# Shaping a nanobody against a DUF493 domain

How do you grip a surface that mixes greasy side chains with charges and backbone polar groups? Covering the hydrocarbon releases water, but each polar group buried alongside it needs a new partner. That is the problem posed by this site on a DUF493 domain-containing protein from Cytophagales, and our binder is a nanobody. All the structures and outcomes here are computed, and no experiment backs them.

The target sequence: MAERENRYASFREKLEIEYTWPSAYTFKFIVPQGNEEKVRELFPESEVLEKKSSKGNYTSLTARVMAESSDAIIEVYVRAQHIEGLIAL

The starting nanobody: QVQLQESGGGLVQSGGSLRLSCAASRNIDSLNTLGWYRQAPGNQRELVASIGLRDIPYYVDSVKGRFTISRDIAENTVYLQMNSLNPEDTAVYYCKGLLYRRGEYYEYWGKGTQVTVSS

Computed backbone of the complex, before any changes:
């Protein structure tokens, strides 16, 4: 538990420097075909813009959210970590 | 094309430690996500640890506090430090890399390294 908090410290500090909360934050994820719904579930109250690759083998998903804190952003990345094949841009 | 090569596996006593290395044939900082998977006989390959989402490491519950993933961009290498090993950790360990570049999505696997933990 404390170990997890230490791993986020650098990213949290970067977010606190760049943003004053609440603030808009944009997530962009790339996933293989079939995992789009798992990404949409991260953003139940936000529009998720999807662009499929020309061959259809992956999808780019973009969500712009009004984030209340650095922790809210970090929580999305933590929840996203189990999604197979996911890349965060 | 990226080639991944694991090393550092072997036979170790329960309670022991091993450090796995995964060397990449190309600059590792071009890979968006790096991870370790394992497969025991008769089981499906399972995620063990990954790093890449804002450099935040992820661990499955069974290895939390015992395993540490890290990467060294200058050496083009990702590591898995495995402490407090037990026989249930016995498996072939695979390195995996993900790359999104120029609108293309790529997945790379190593050949695996055997880890055997004796009781």
């Amino acid at each position: 538990m404390a170990e997890r908090e230490n791993r986020y410290a650098s990213f949290r500090e970067k977010l606190e420097i760049e943003y004053t909360w609440p603030s808009a934050y944009t997530f962009k994820f790339i996933v293989p075909q079939g995992n789009e719904e798992k990404v949409r579930e991260l953003f139940p109250e936000s529009e998720v813009l999807e662009k499929k690759s020309s061959k259809g083998n992956y999808t780019s998903l973009t969500a712009r959210v009004m984030a209340e804190s650095s922790d809210a952003i970090i929580e999305v990345y933590v929840r996203a970590q189990h999604i197979e094949g996911l890349i965060a841009l | 094309q990226v080639q991944l090569q694991e090393s550092g596996g072997g036979l170790v006593q329960s309670g022991g430690s091993l450090r796995l290395s995964c060397a990449a044939s190309r600059n590792i900082d071009s890979l968006n996500t790096l991870g370790w998977y394992r497969q025991a006989p008769g089981n499906q390959r399972e995620l063990v640890a990954s790093i890449g989402l804002r450099d935040i490491p992820y661990y499955v519950d069974s290895v939390k506090g015992r395993f540490t993933i890290s990467r060294d961009i200058a050496e083009n290498t990702v590591y898995l430090q495995m402490n407090s090993l037990n026989p249930e950790d016995t498996a072939v360990y695979y390195c995996k890399g993900l790359l999104y570049r120029r609108g293309e999505y790529y997945e790379y696997w190593g050949k695996g390294t055997q880890v055997t933990v004796s009781s």

Numbering runs sequentially along each chain, with no antibody scheme. At the outset, the binder's CDR2 lies against the target's helices, while CDR1 and CDR3 meet its C-terminal loop, Glu84 to Leu89, and CDR3 also reaches nearby strands. We compare each variant with the best design so far, the template, which changes only when a variant beats it. Substitutions are always in the binder.

## 1. N32W, R54F and I56V

With N32W in CDR1 and R54F and I56V in CDR2, we expect a much weaker binder. In the template, Asn32 rests against the target's Ile87, and Ile56 against its Tyr8. The binder's Arg54 lies along the target's Phe11 and Tyr77, hydrogen-bonding to Tyr77 and the Leu89 backbone. Phenylalanine cannot make those bonds, and tryptophan may crowd the loop, but the variant has no reliable pose in which to check either idea.

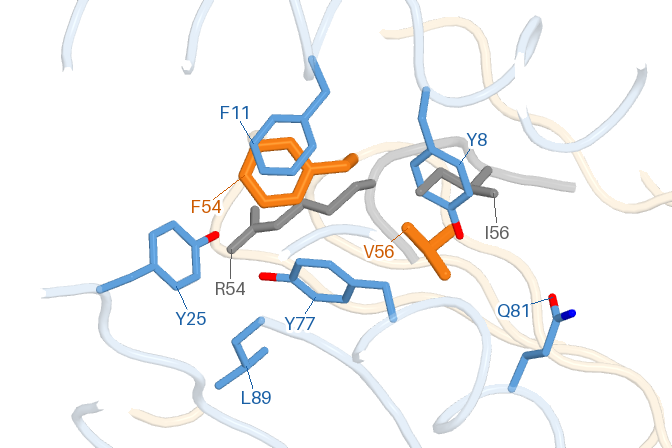
R54F and I56V near the target's Tyr8, Phe11, Tyr77 and Gln81, with old side chains gray, new ones orange and target residues blue. Only one of the repeated predictions is pictured each time, with dashes for its possible hydrogen bonds; the text counts only contacts that most of the models share.

## 2. Y58L, L99I and Y100F

Y58L, L99I and Y100F leave the modelled interface about as good as before, although the nanobody sits differently. The binder's Tyr58 lay against the target's Gln81; leucine also reaches Tyr77, Ile87 and Ala88. In CDR3, Phe100 gives up the tyrosine's contacts with the target's Ile30, Tyr58, Ile87 and Leu89, and Ile99 makes no lasting contact. Gains and losses may cancel, and the template stays.

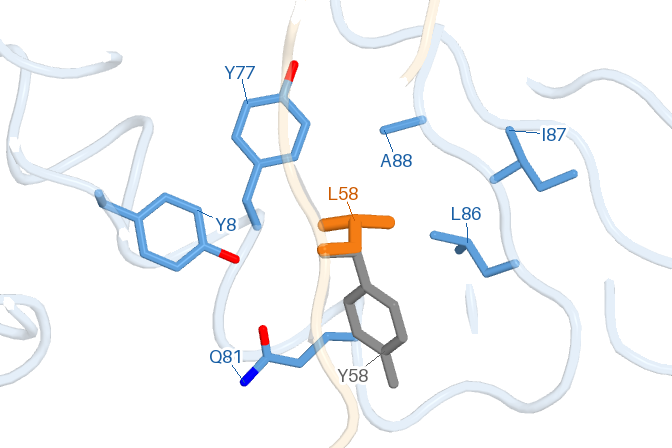
Y58L near the target's Tyr77, Gln81, Ile87 and Ala88, with the old binder laid onto the new pose.

## 3. L99V and Y100E

Pair L99V with Y100E, and the modelled interface deteriorates. Neither new side chain holds on to the target, the pose shifts, and the binder's Tyr37 loses its hydrogen bond to the target's Glu84. A carboxylate is probably a poor replacement for a ring lying among hydrophobic side chains, though both substitutions could contribute.

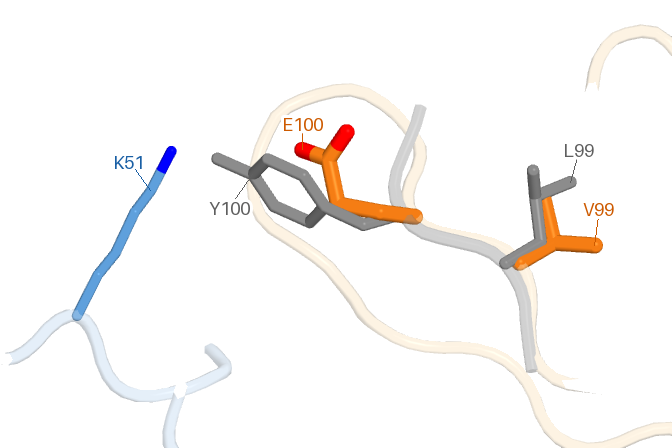
Y100E and L99V with the target's Lys51, the old binder laid onto the new pose.

## 4. T33R

T33R, in CDR1, is expected to give a stronger binder. Threonine only grazed the target's Leu86 and Ile87, whereas arginine hydrogen-bonds to the backbone of its Gln81, Ile83 and Leu86. A guanidinium group can donate to several carbonyls at once, which plausibly outweighs the lost backbone bond between the binder's Pro57 and the target's Gln81. This becomes the template.

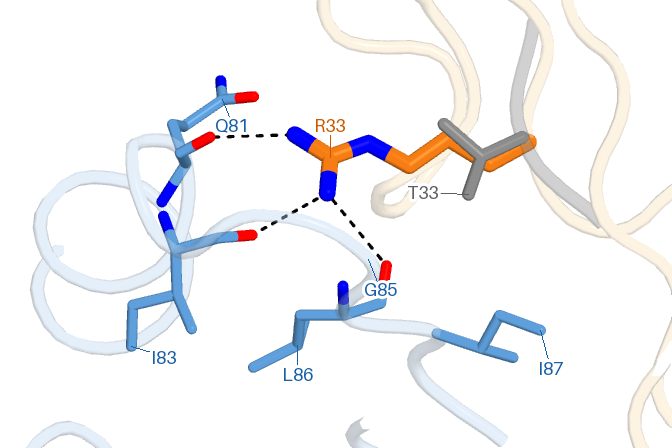
T33R beside the target's Gln81, Ile83 and Leu86.

## 5. L99Q and G103L

When CDR3 takes L99Q and G103L, the modelled interface improves. Yet position 99 still just brushes the target's Ile87, and position 103 keeps its backbone hydrogen bond to the target's Tyr58. Replacing glycine might stiffen the loop, but the contacts do not explain the gain. We carry both forward.

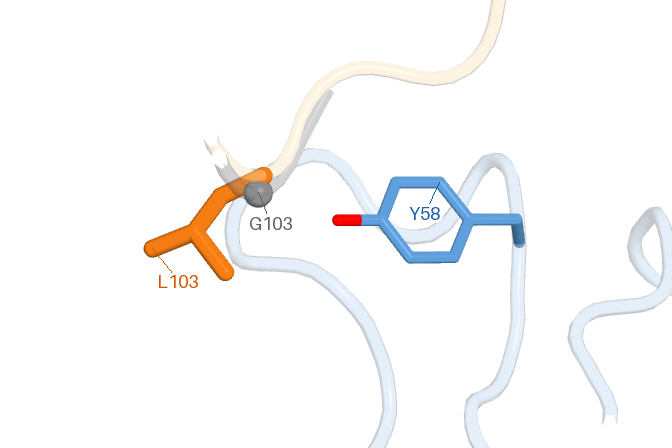
G103L beside the target's Tyr58.

## 6. Y58Q

From Y58Q alone we expect a weaker binder. The binder's tyrosine lay against the target's Gln81 and His82; in a different pose, glutamine hydrogen-bonds to the target's Leu86 backbone. Since leucine was tolerated here in a mixed variant, the loss may be one of nonpolar surface more than of aromaticity.

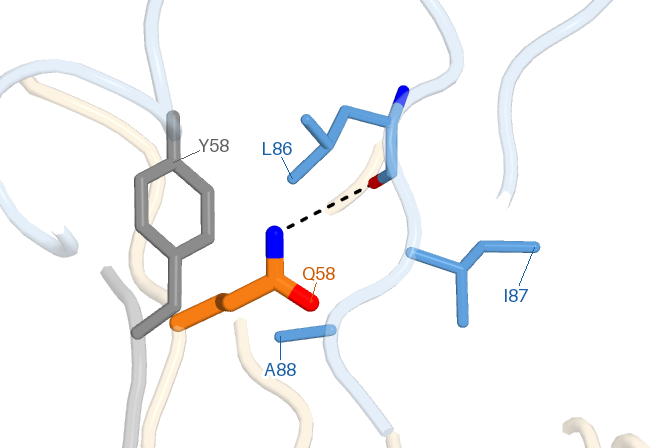
Y58Q near the target's Leu86, Ile87 and Ala88, with the old binder laid onto the new pose.

## 7. L98F and Y100V

L98F and Y100V make the modelled interface deteriorate sharply. Phe98 meets the target's Gly85 and Ile87, as leucine did. Val100 retains the target's Ile30 and Ile87 but no longer reaches its Tyr58 or Leu89. Lost reach is one likely cost, and an awkward fit for the larger ring at 98 could be another.

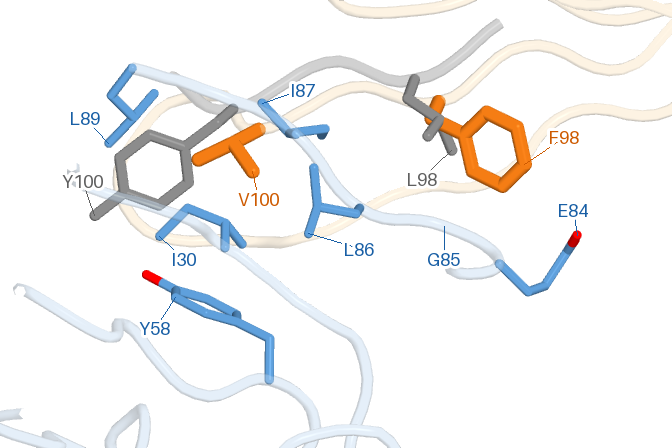
Y100V and L98F among the target's Ile30, Tyr58, Gly85, Ile87 and Leu89.

## 8. R33F, L103W and Y105W

The variant carrying R33F, L103W and Y105W is expected to be a far weaker binder, and it finds no dependable pose. Phenylalanine cannot supply Arg33's hydrogen bonds. The template's Tyr105 touches the target's Ile30, Tyr58 and Ile87 and bonds to its Gly85 backbone, an arrangement that tryptophan may not fit. We cannot apportion the damage.

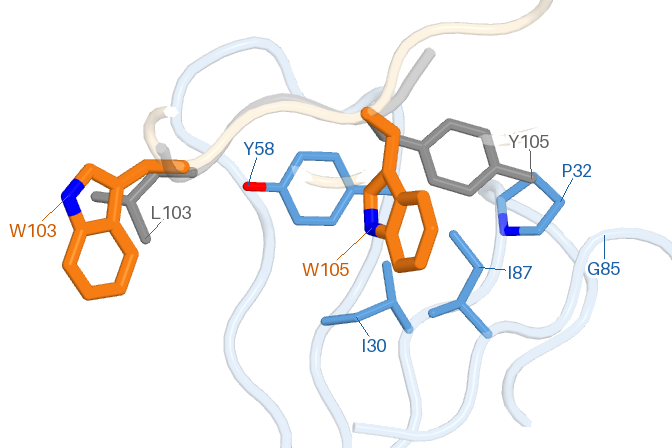
Y105W and L103W near the target's Ile30, Tyr58, Gly85 and Ile87, with the variant laid onto the earlier design's pose.

## 9. R33T

With the reversion R33T, the modelled interface deteriorates. The bonds to the target's Gln81, Ile83 and Leu86 backbone disappear, and threonine again only skims the loop. The binder's Leu53 picks up the target's Ala88, evidently too little to compensate. In this setting, arginine is the favored residue.

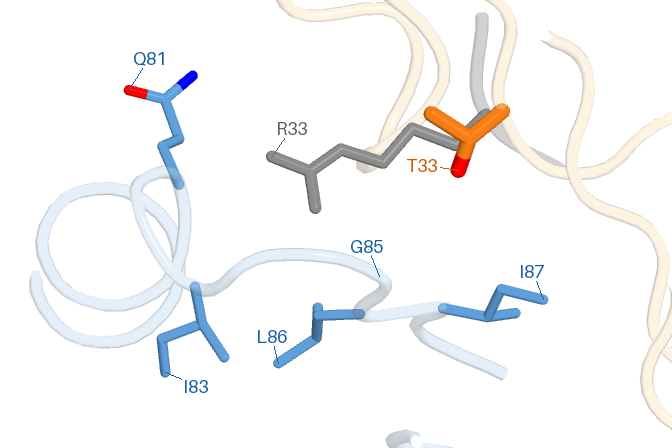
R33T beside the target's Gln81, Ile83, Leu86 and Ile87.

## 10. R33T, R54Y and P57T

Combine R33T with R54Y and P57T, and we expect a stronger binder. Tyr54 gives up arginine's hydrogen bonds but sets a ring against the target's Phe11 and Tyr77. Where proline hardly met the target, Thr57 hydrogen-bonds to its Arg7 and, through the backbone, to its Tyr8.

The neighbors adjust too. The binder's Thr33 now bonds to the target's Leu86 backbone and Ser50 to its Gln81, while Leu53 trades the target's Ala80, Gln81 and Leu86 for Tyr77 and Ala88. Because R33T alone was harmful, the CDR2 pair probably drives the gain. All three enter the template.

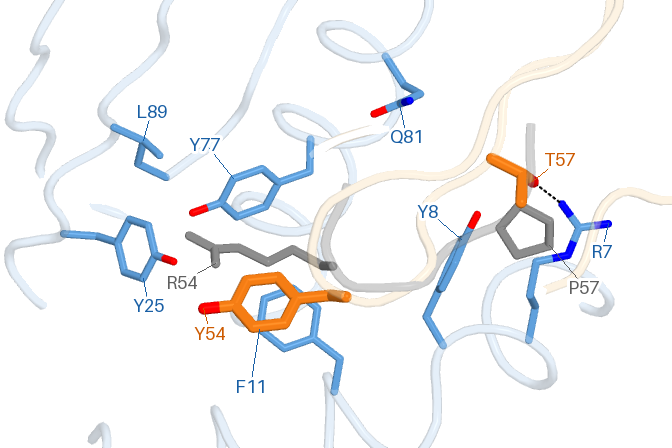
R54Y and P57T near the target's Arg7, Tyr8, Phe11 and Tyr77.

## 11. Y54K and L98N

Under Y54K and L98N, the modelled interface deteriorates severely. Lys54 still lies along the target's Phe11 and Tyr77, but offers a flexible, charged chain in place of a flat face. Asn98 keeps the target's Ile87 and loses Gly85. Both put more polar groups against nonpolar surface, which may explain so large a loss from so little change in contacts.

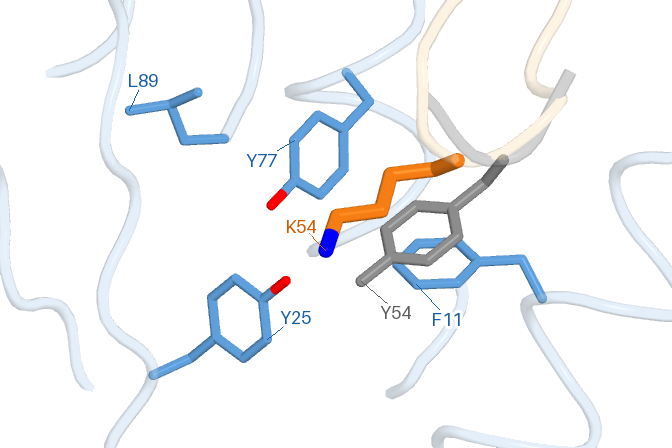
Y54K beside the target's Phe11 and Tyr77.

## 12. I51F, L53F and Y54E

I51F, L53F and Y54E, all in CDR2, yield what is expected to be a weaker binder. Phe51 makes no lasting contact, while Phe53 adds the target's Phe11 to leucine's partners. Glu54 forms a salt bridge with the target's Lys14 but leaves Tyr77, and the binder's Thr33 and Ser50 lose their hydrogen bonds. Even with another salt bridge, from the binder's Lys96 to the target's Glu84, the charge pairs apparently fail to repay those losses.

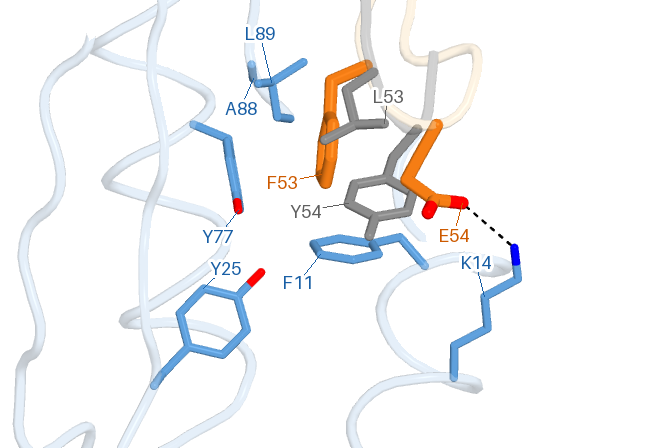
L53F and Y54E near the target's Phe11, Lys14, Tyr77 and Ala88.

## 13. L98E

The single substitution L98E is expected to make a much weaker binder. No trustworthy pose emerges. Leucine covered the target's Gly85 and Ile87; glutamate would bring a charge to that nonpolar patch, close to the target's own Glu84. Burying the charge and repelling that neighbor are both plausible penalties.

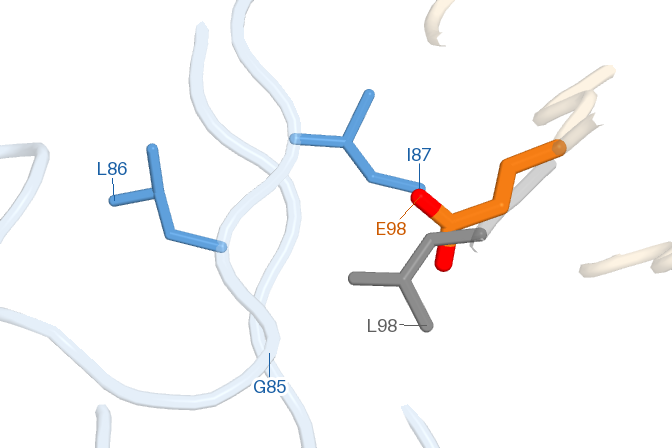
L98E beside the target's Gly85, Leu86 and Ile87.

## 14. T33I, Q99R and L103G

With T33I, Q99R and L103G, the modelled interface deteriorates. Ile33 touches the target's Ile87 but lacks the hydroxyl for bonding to its Leu86 backbone. Arg99 stays peripheral, and Gly103 keeps the backbone bond to the target's Tyr58. The missing bond at 33 is the visible cost, though a looser CDR3 may matter too.

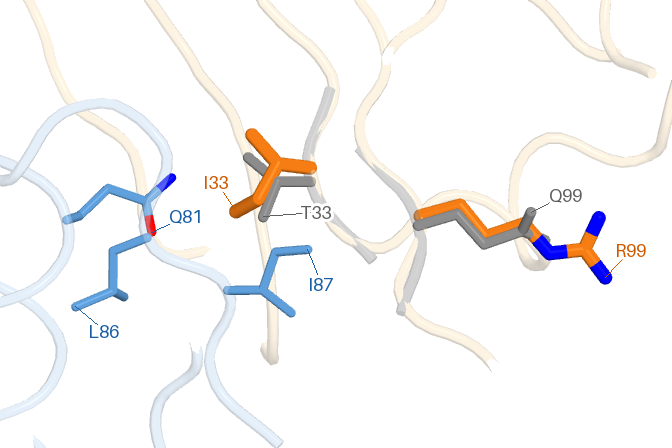
T33I and Q99R near the target's Gln81, Leu86 and Ile87.

## 15. T57P, L98T and L103F

We expect a far weaker binder from T57P, L98T and L103F. Proline, with neither a hydroxyl nor a backbone NH, loses the bonds to the target's Arg7 and Tyr8, though its backbone bonds to Gln81. Thr98 no longer covers the target's Gly85, and Phe103 drops the bond to its Tyr58. The binder's Thr33 and Ser50 also lose their bonds, so the damage is widespread.

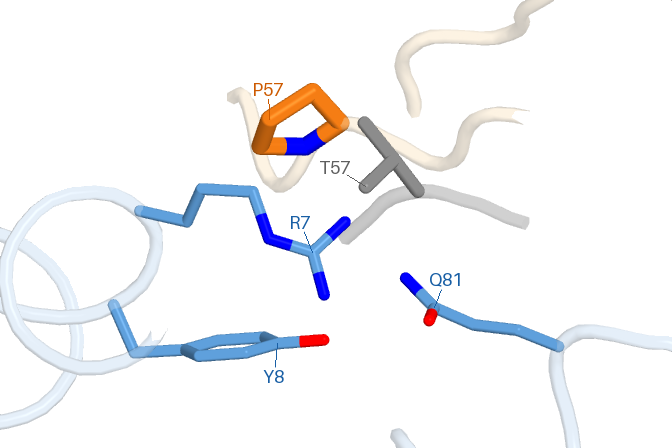
T57P near the target's Arg7, Tyr8 and Gln81.

## 16. T33Y, L53M and Y54I

T33Y, L53M and Y54I cause the modelled interface to deteriorate markedly. Tyr33 loses the bond to the target's Leu86 backbone. Met53 merely grazes the target's Ala88, where leucine fitted against Tyr77, Ala88 and Leu89. Ile54 still meets the target's Phe11 and Tyr77. These replacements are all fairly hydrophobic, which suggests that shape matters as well.

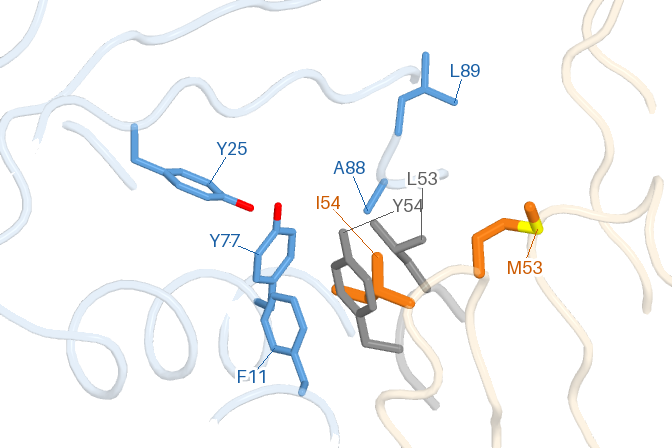
Y54I and L53M near the target's Phe11, Tyr77, Ala88 and Leu89.

## 17. T33N, Y54K and L98S

The combination of T33N, Y54K and L98S is expected to be a much weaker binder. Asn33 preserves the bond to the target's Leu86 backbone, and Lys54 stays against its Phe11 and Tyr77. But Ser98 leaves the target's Gly85, the binder's Tyr37 lets go of Glu84, and Thr57 loses its bond to the target's Tyr8. As in variant 11, we cannot separate lysine at 54 from a polar residue at 98.

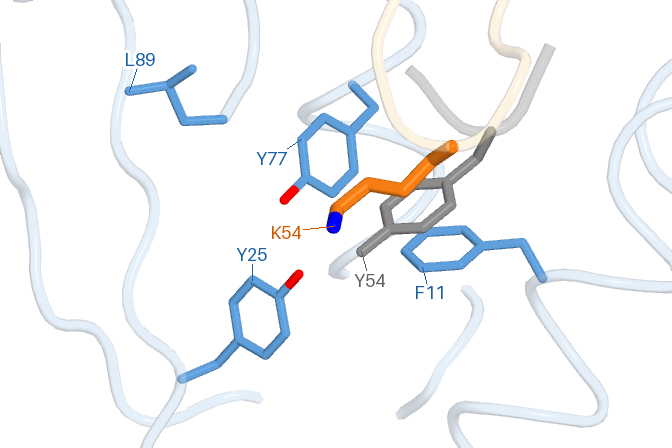
Y54K near the target's Phe11, Tyr77 and Leu89.

## 18. Y54R

Make Y54R by itself, and the modelled interface deteriorates. Arginine keeps the target's Phe11 and Tyr77 and even adds a hydrogen bond to its Leu89 backbone. Next door, however, the binder's Leu53 loses the target's Tyr77, Ala88 and Leu89. Tyrosine's advantage may lie partly in letting its neighbor settle into place.

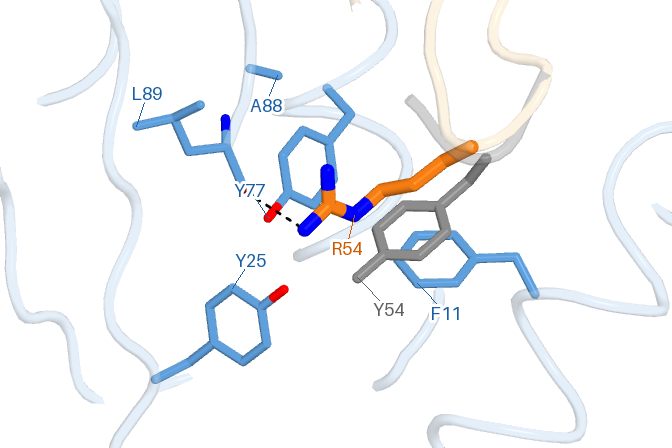
Y54R among the target's Phe11, Tyr77, Ala88 and Leu89.

## 19. Y58Q, L98V and Y100A

Y58Q, L98V and Y100A give a variant expected to be a far weaker binder, with no credible pose. The binder loses its ring against the target's Gln81 and His82, while both CDR3 side chains around the target's Ile87 shrink. Y58Q was harmful alone in an earlier template, and the reduced CDR3 surface probably compounds that.

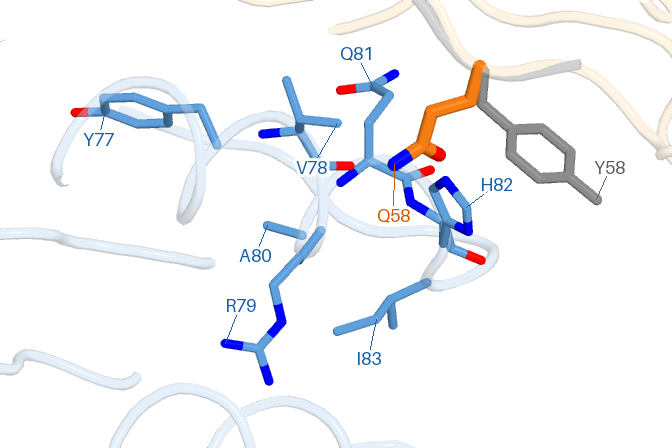
Y58Q near the target's Gln81 and His82, with the variant laid onto the earlier design's pose.

## What this target wants

The best design is variant 10, which differs from the start by R54Y, P57T, L99Q and G103L. Its interface is confidently modelled, and it is expected to be a much stronger binder than the starting nanobody.

Its sequence: QVQLQESGGGLVQSGGSLRLSCAASRNIDSLNTLGWYRQAPGNQRELVASIGLYDITYYVDSVKGRFTISRDIAENTVYLQMNSLNPEDTAVYYCKGLQYRRLEYYEYWGKGTQVTVSS

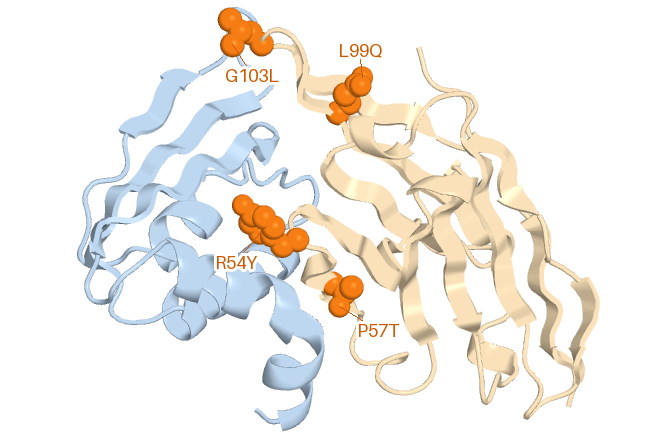
The final complex, with the target pale blue, the binder pale orange and side chains that differ from the start as orange spheres.

The predictions favor two hydrophobic patches edged with hydrogen bonds. In CDR2, they favor tyrosine at 54 against the target's Phe11 and Tyr77, flanked by Leu53 and Ile56, and a sizeable, largely nonpolar side chain at 58 against the target's Gln81 and His82. In CDR3, Leu98, Tyr100 and Tyr105 surround the target's Ile87. Every variant that replaced Leu98 fared far worse, although only glutamate was tried alone.

Around these patches, the models favor a hydrogen-bond donor at 33 for the target's Leu86 backbone, with arginine or threonine serving according to the state of CDR2. The binder's Thr57 engages the target's Arg7 and Tyr8, Ser50 its Gln81, and Tyr37 its Glu84. Gln99 and Leu103 help as a pair, for reasons that remain unclear.

The predictions argue against charge at 54 or 98 and, less directly, against rings at 33 and small or acidic residues at 100. They also warn against gaining a hydrogen bond or salt bridge at the cost of the fit around it.